The starting design was a nanobody, a single-domain antibody of 118 residues, modelled against a bacterial PqqD family protein, of which the chain shown may be only one domain. Structures and outcomes alike were computed, not measured, so every statement about binding here is a prediction. Residues are numbered sequentially along each chain as shown.

Target sequence: MKLRWPLRRRTQGSYVRSSDVSVARHGDRVVLMDLAGEQFYSLDQVAGRIWDLLAEPATPAALAERIAEEFDAPVETIRGDVAECLAGLERDGLVRAR
Starting nanobody: EVQLVESGGGLVQAGGSLRLSCAASGSIGRLIDRRWYRQAPGKQRELVASILLAGIIRYVDSVKGRFTISRDNAENTLYLQMNSLKPEDTAVYYCWDSEDVYGTNAYWGQGTQVTVSS

In silico complex, binder last:
Amino acid sequence: MKLRWPLRRRTQGSYVRSSDVSVARHGDRVVLMDLAGEQFYSLDQVAGRIWDLLAEPATPAALAERIAEEFDAPVETIRGDVAECLAGLERDGLVRAR
Amino acid sequence: EVQLVESGGGLVQAGGSLRLSCAASGSIGRLIDRRWYRQAPGKQRELVASILLAGIIRYVDSVKGRFTISRDNAENTLYLQMNSLKPEDTAVYYCWDSEDVYGTNAYWGQGTQVTVSS
């Protein structure tokens, strides 16, 4: 195994769901509640699907590939949406990079 | 420079409804994170709801099911639909917008008063 300095790991890392999040569904929407218990999150269809795909660790690239198979949109748009969604989820402690 | 102007506040009876609007104008980039905050007399400003461009909506527990945040990107306008209002919702409501998820380039509105009488 070839060790590389941290910058390469950060750019290639997987994302995982935080263990401190409760999940429910209301219709087509994924609803999350953090363990601090004080905030609720409603995810739209694409964000909810990204959350579902994170049942297993996944890289942004792998997520974008799966979303591109399921949604009729330009691949560059999908990559951007995935990146923004992951950044938002990570800021709020709902996912983390590994 | 971006300016945010709230409107729609006022006096309403408990159980009533109000719809707040926040119009953004000026040199607007992408508004990634848009939020409503409120400040009651003698209390610190608190988050009420936020909506990210990436389709993530957040509410504080005390307003869940009663308030709905939404945005109109073509008009650069943020909304807060407030139903089933309670006296505890009495506050000055502020719009907050950011061009990134970390809030490093963010703007505040002047606030609009909401008063809920019992």

The starting nanobody sat mainly on its second CDR loop, which ran beside the target strand from Glu38 to Asp44. Backbone-to-backbone hydrogen bonds linked binder Gly55, Ile57, Tyr59 and Asp61 to target Asp44, Ser42, Phe40 and Glu38. Binder Ile56 reached a greasy patch of target Leu43, Cys85, Gly88 and Leu89. Around it lay charged pairs: binder Arg30 with target Glu84, binder Asp33 with target Arg91, and binder Arg58 with target Asp92. Binder Arg35 and Arg58 both also lay close to target Arg91, a like charge. This design was the first incumbent.

Trial 1 made three changes in CDR2: Leu53 to Asp, Ile57 to Tyr and Arg58 to Gly. Leu53 had only grazed target Glu84, and Ile57 had paired through its backbone with Ser42. Arg58 had lain against Gln39 and Tyr41 and bridged to Asp92. The modelled interface deteriorated severely, and the starting design remained the incumbent. The model no longer settled on a trustworthy placement. Glycine has no side chain with which to replace the bridge to Asp92, which may have contributed, but the three changes cannot be separated.

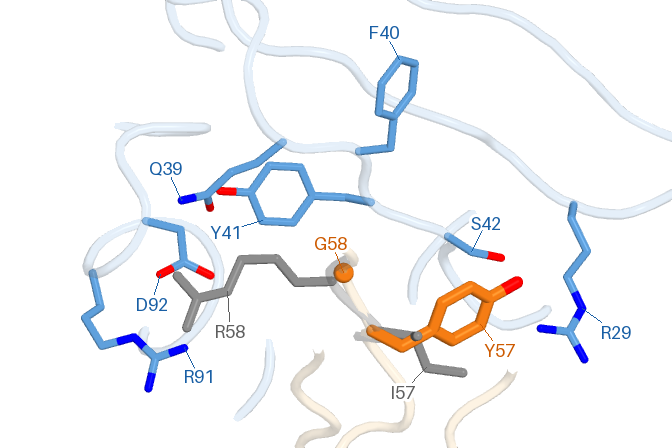
Arg58 to Gly and Ile57 to Tyr, laid onto the starting pose, with the old side chains in gray, the new ones in orange and target residues including Gln39, Tyr41, Ser42 and Asp92 in blue. Each close-up shows one of several predicted models, with close polar atoms joined by dashes; the discussion ignores those that don't recur across predictions.

Trial 2 combined Arg30 to Lys in CDR1 with Leu52 to Asp and Ile57 to Trp in CDR2. Arg30 had bridged to target Glu84, Leu52 had rested on Gly88, and Ile57 had held its backbone pairing with Ser42. The variant was expected to be a much weaker binder, and the incumbent stood. No reliable pose emerged from which to read new contacts. Lysine keeps the positive charge at position 30, whereas aspartate puts a charge where a greasy side chain had been; that swap is a plausible cause, though not an isolated one.

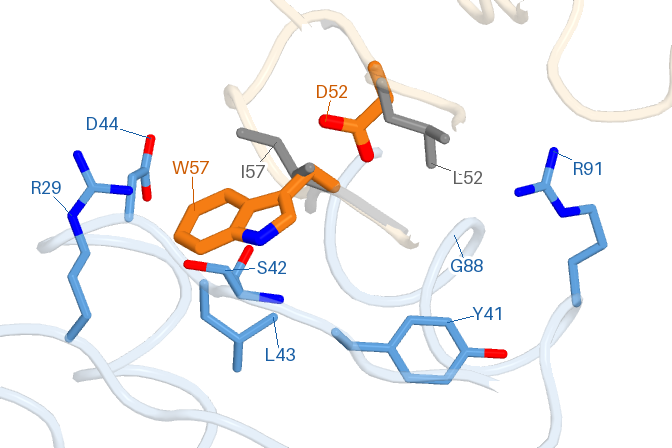
Ile57 to Trp and Leu52 to Asp, laid onto the incumbent's pose, with target residues including Ser42, Gly88 and Arg91.

Trial 3 changed Leu52 to Ile and Tyr59 to Lys. Leu52 touched target Gly88, while Tyr59 contributed a backbone pairing with Phe40. The modelled interaction became far weaker, so the incumbent was kept. Again the placement was too uncertain to interpret. Isoleucine is close to leucine in size and greasiness, and the recorded contact of Tyr59 did not depend on its side chain, so the contacts do not explain the size of the loss.

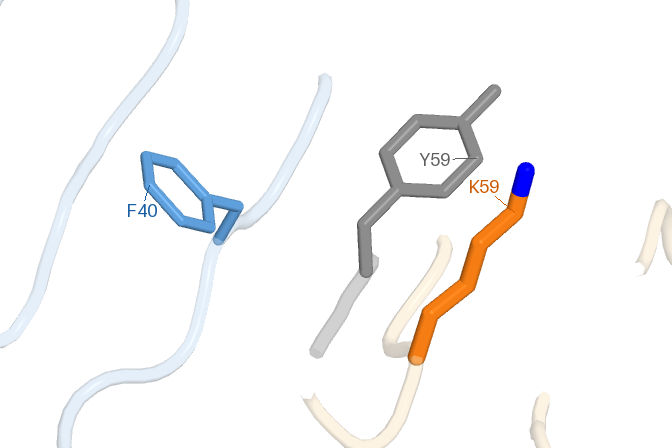
Tyr59 to Lys, beside target Phe40.

Trial 4 was a single change, Arg58 to Lys, at the CDR2 position that lay against target Gln39 and Tyr41, bridged to Asp92 and sat near the like-charged Arg91. The modelled interface improved plainly, and the Lys58 design became the incumbent. Lys58 kept the packing on Gln39 and Tyr41 and the salt bridge to Asp92, but was no longer listed as crowding Arg91. Relief from that like charge is the probable reason.

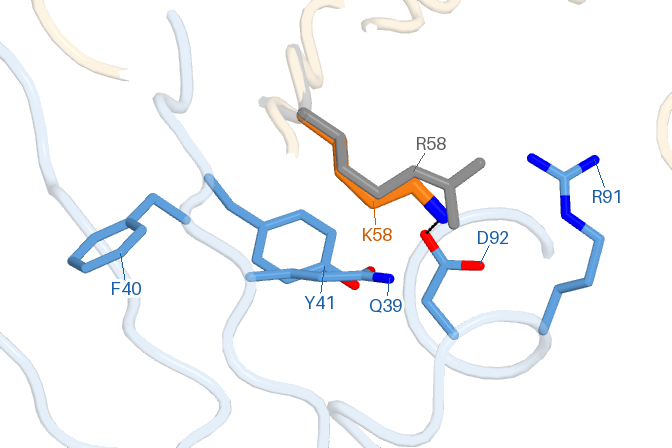
Arg58 to Lys, with target residues Gln39, Tyr41, Arg91 and Asp92.

Trial 5 changed Ile32 to Lys in CDR1, and Gly55 to Glu and Lys58 to Tyr in CDR2. Ile32 had made slight contact with target Glu84, Gly55 had paired through its backbone with Asp44, and Lys58 had bridged to Asp92. The variant was predicted to bind far more weakly; the Lys58 design stayed in place. No dependable pose was obtained. Tyrosine cannot supply the positive charge that had faced Asp92, which may be part of the explanation, but the trial does not assign blame among the three.

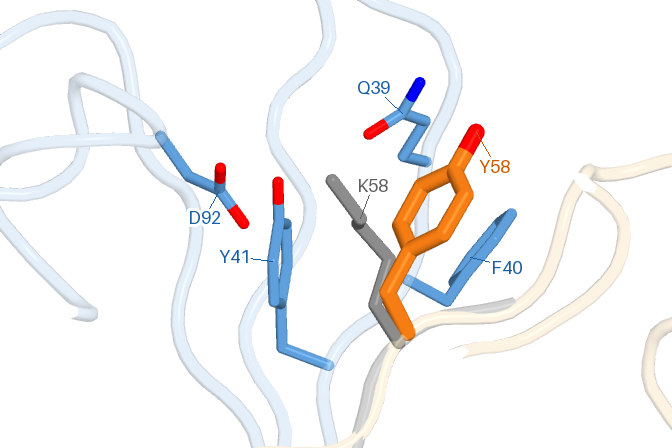
Lys58 to Tyr, laid onto the incumbent's pose, with target residues Gln39, Phe40, Tyr41 and Asp92.

Trial 6 paired Leu52 to Glu with Ile57 to Tyr. In the incumbent, Leu52 lay on target Gly88 and Ile57 paired with Ser42 through its backbone. The modelled interface deteriorated badly, and the incumbent did not change. This time contacts could be read: Glu52 formed a salt bridge with Arg91 but also sat near the like-charged Asp92, while Tyr57 kept the backbone pairing and added packing on Ser42. Repulsion from Asp92 may have offset the new bridge, though the two changes were not tested apart.

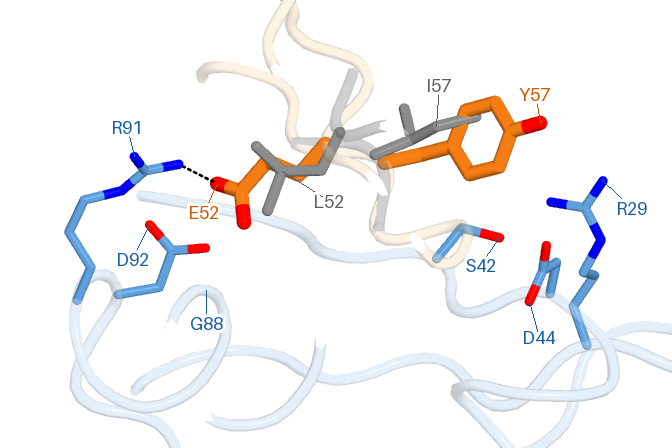
Ile57 to Tyr and Leu52 to Glu, with target residues including Ser42, Gly88, Arg91 and Asp92.

Trial 7 changed one CDR1 residue, Asp33 to Ser. Asp33 had formed a salt bridge with target Arg91. Its replacement was expected to produce a much weaker binder, leaving the incumbent as it was. The model gave no placement it could support. Serine is uncharged and cannot restore the bridge, so loss of the charge pair is the likely cause.

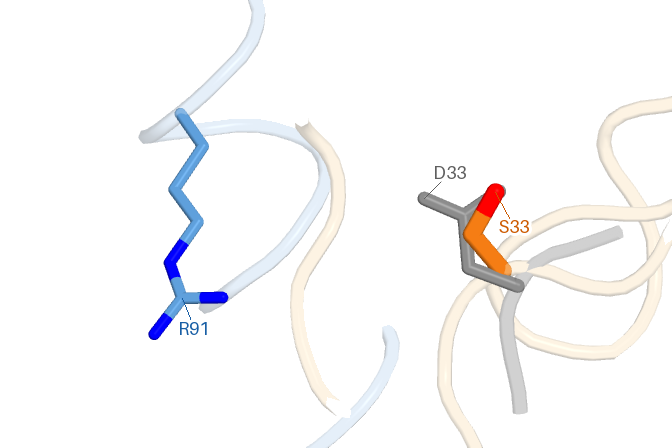
Asp33 to Ser, facing target Arg91.

Trial 8 changed Gly55 to Leu and Tyr59 to Thr. Both old residues had been recorded only through backbone pairings, Gly55 with target Asp44 and Tyr59 with Phe40. The modelled interaction became much stronger, and this design replaced the incumbent. Both pairings survived, and Leu55 now packed on Asp44, Val46 and Asp81. Elsewhere, binder Arg30 moved its salt bridge from Glu84 to Asp81, Ile32 came to rest on Glu84, and Leu53 on Asp81; Ala54 and Ile56 each gave up a contact. A greasy side chain where glycine had none probably helped, but the share owed to Thr59 is unknown.

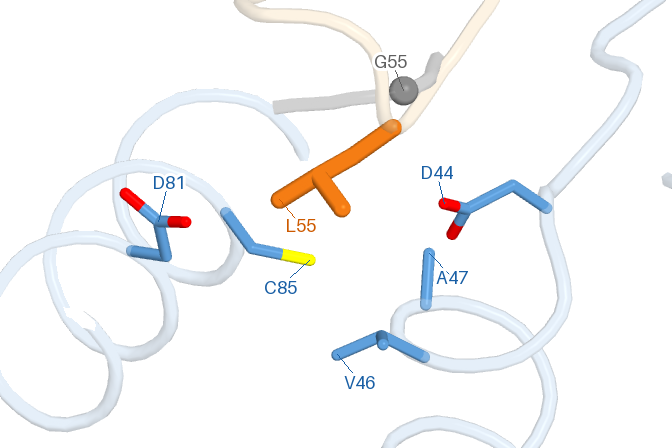
Gly55 to Leu, with target residues Asp44, Val46, Ala47, Asp81 and Cys85.

Trial 9 changed Ile56 to Phe. In the incumbent, Ile56 sat in CDR2 against target Tyr41, Leu43 and Leu89. The modelled interface deteriorated sharply, and the Leu55 and Thr59 design was retained. The contacts of Phe56 could not be trusted. Both side chains are greasy, so the larger size of phenylalanine is the more likely problem.

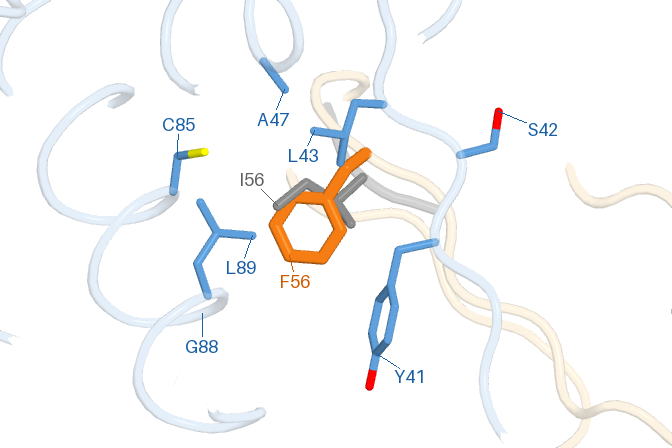
Ile56 to Phe, with target residues including Tyr41, Leu43 and Leu89.

Trial 10 changed Thr104 to Trp in CDR3, at a position with no steady contact to the target. The variant was predicted to be a far weaker binder, and the incumbent was unchanged. Trp104 found no steady contact either, and binder Leu55 lost its packing on Asp81. That single loss hardly accounts for so large a drop, and the contacts offer no further explanation.

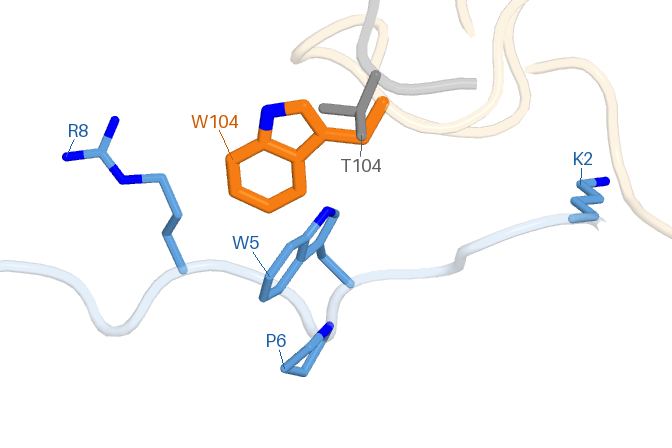
Thr104 to Trp, drawn with target residues Lys2, Trp5, Pro6 and Arg8.

Trial 11 changed Leu52 to Phe, Leu55 to His and Lys58 to Arg. Leu52 had lightly touched target Glu84, Cys85 and Gly88; Leu55 had packed on Asp44, Val46 and Asp81 as well as pairing with Asp44; Lys58 had contacted Gln39 and Tyr41 and bridged to Asp92. The modelled interaction weakened greatly, and the incumbent held. The nanobody had shifted to a different pose. There Phe52 packed on Val46 and Cys85, and His55 packed on Thr77, its side chain hydrogen-bonding to that residue's backbone and its own backbone to Asp81. Arg58 contacted Gln45 and Phe71, without its former bridge to Asp92. With the whole pose moved, no one substitution can be blamed.

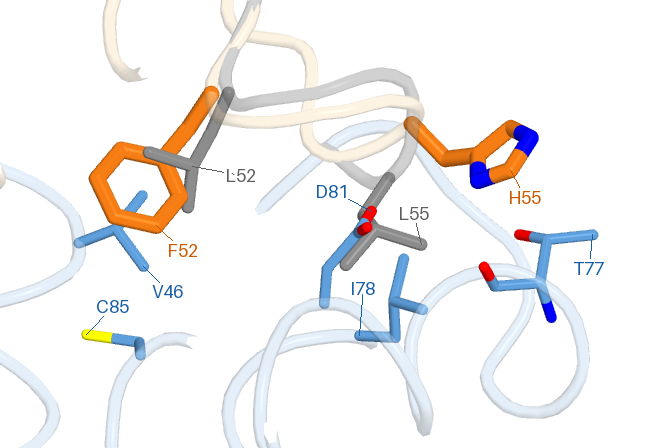
Leu55 to His and Leu52 to Phe, with the old binder laid onto the new pose and target residues Val46, Thr77, Ile78, Asp81 and Cys85.

Trial 12 changed three neighbours in CDR2: Ala54 to Asn, Leu55 to Trp and Ile57 to Arg. Ala54 made only faint contact with target Asp44. Leu55 paired with Asp44 and packed on it, Val46 and Asp81, while Ile57 paired with Ser42. The modelled interface improved plainly, and the triple change was carried forward as the new incumbent. Trp55 kept the backbone pairing and spread over Val46, Ile50, Asp81, Val82 and Cys85. Asn54 still contributed little, and Arg57 kept its pairing despite lying near the like-charged Arg29. Binder Ile56 added Ala47, while in CDR3 the backbone of Val101 gained a hydrogen bond to Glu84 and Tyr102 packed on Arg8. The broad, greasy surface of tryptophan is a likely contributor, though the trial did not isolate it.

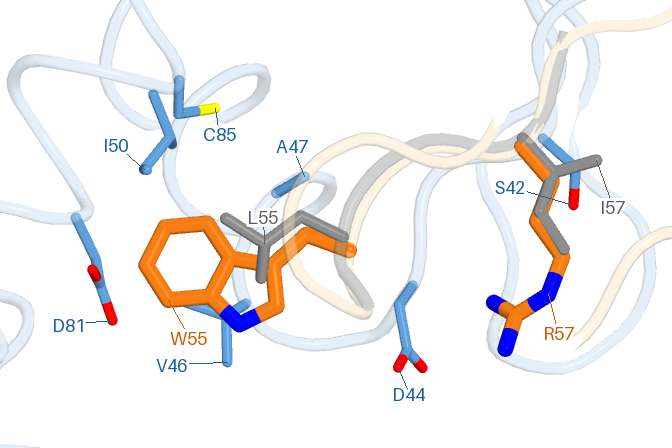
Leu55 to Trp and Ile57 to Arg, with target residues including Ser42, Asp44, Val46, Ile50, Asp81 and Cys85.

Trial 13 changed Leu52 to Asn and Arg57 to Tyr. Leu52 brushed target Glu84, Cys85 and Gly88; Arg57 paired with Ser42 and lay near Arg29. The variant was expected to bind much more weakly, and the incumbent remained. No pose could be relied on. Asparagine is polar where leucine was greasy, a possible reason, but this trial alone could not separate it from the change at 57.

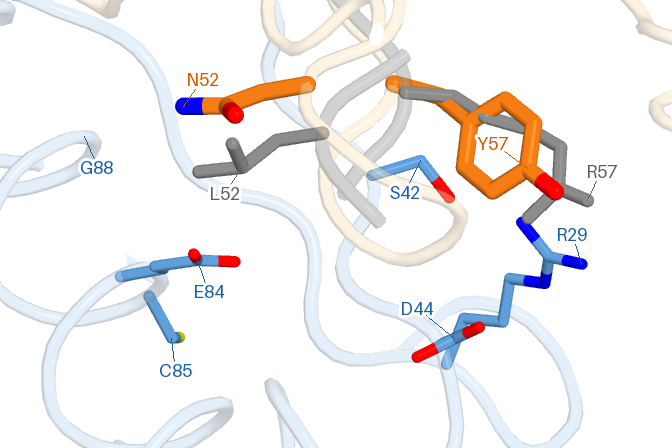
Arg57 to Tyr and Leu52 to Asn, with target residues including Arg29, Ser42, Glu84, Cys85 and Gly88.

Trial 14 made the change at 57 by itself, Arg57 to Tyr, from the same incumbent with its Ser42 pairing and nearby Arg29. The modelled interaction was essentially unchanged, and the Arg57 design was kept. Tyr57 preserved the backbone pairing and escaped the like charge, while binder Leu53 gained packing on Glu84. The shared backbone contact probably explains why the side chain mattered so little. The result also suggests that Leu52 to Asn, alone or in combination, was behind the loss in trial 13.

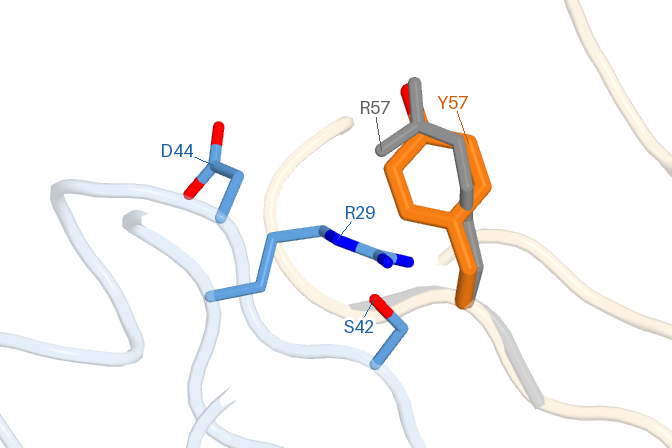
Arg57 to Tyr, with target residues Arg29, Ser42 and Asp44.

Trial 15 combined Ile32 to His in CDR1 with Leu53 to Asn and Arg57 to Gly in CDR2. Ile32 packed on target Glu84, Leu53 on Asp81, and Arg57 paired with Ser42. The modelled interface deteriorated severely, so the incumbent was left alone. The placement was unreliable, and the three changes could not be told apart here.

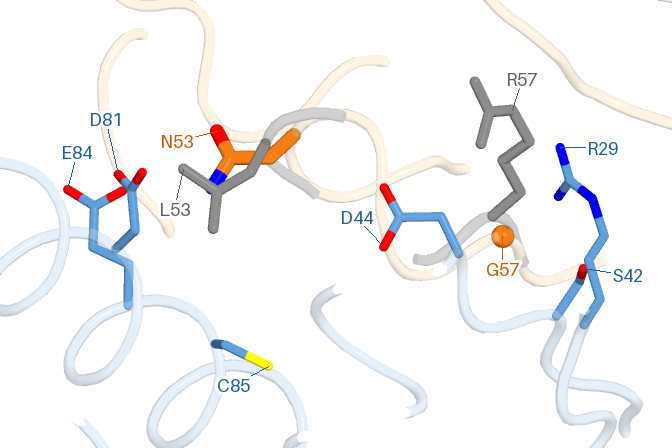
Arg57 to Gly and Leu53 to Asn, with target residues including Ser42, Asp44, Asp81, Glu84 and Cys85.

Trial 16 tested Leu53 to Asn alone, removing the leucine that packed on target Asp81. The variant was predicted to be a much weaker binder, and the incumbent again survived. Asn53 hydrogen-bonded to Glu84, and binder Arg57 gained a salt bridge with Asp44. Against this, Trp55 lost its packing on Ile50 and Val82, and Ile56 lost Tyr41. Exchanging a greasy side chain for a polar one probably cost more than the new polar contacts returned. This change alone was enough to account for a loss as large as that in trial 15.

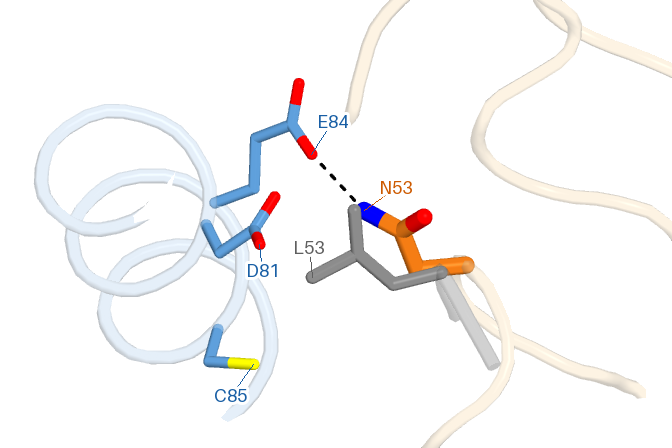
Leu53 to Asn, with target residues Asp81, Glu84 and Cys85.

The best design overall was therefore the one from trial 12, expected to be a far stronger binder than the start. It differed by five CDR2 changes: Ala54 to Asn, Gly55 to Trp, Ile57 to Arg, Arg58 to Lys and Tyr59 to Thr.

Final nanobody: EVQLVESGGGLVQAGGSLRLSCAASGSIGRLIDRRWYRQAPGKQRELVASILLNWIRKTVDSVKGRFTISRDNAENTLYLQMNSLKPEDTAVYYCWDSEDVYGTNAYWGQGTQVTVSS

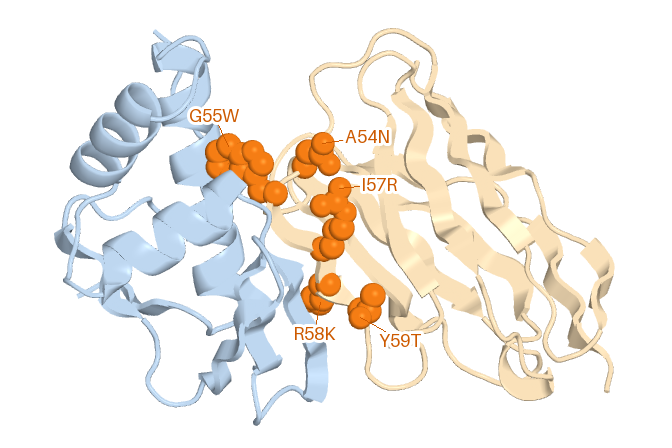
The whole final complex, with the target in pale blue, the binder in pale orange and the side chains that differ from the start as orange spheres.

Taken together, the predictions favored a binder whose CDR2 ran along the target's 38 to 44 strand while its greasy side chains covered the neighbouring helices. Position 55 appeared to want a large greasy residue over Val46, Ile50, Asp81, Val82 and Cys85: leucine and then tryptophan appeared in improved designs, though always with other changes. Position 56 favored isoleucine over the bulkier phenylalanine, and position 53 favored leucine over asparagine. Every replacement of Leu52 accompanied a large loss, but none was tested alone, so keeping leucine there is a cautious choice.

Charge called for equal care. Asp33 opposite target Arg91 was worth keeping, and Lys58 was preferred to arginine, reaching Asp92 without the recorded crowding of Arg91. At position 57, arginine and tyrosine were nearly interchangeable in the final setting, so backbone pairing with Ser42 seemed to matter more than the side chain. Threonine at 59 was compatible with the best designs, but its own effect remains unknown. The predictions advised against polar replacements at 53, loss of the charge at 33, and a bulky tryptophan at 104, even though that last position scarcely met the target.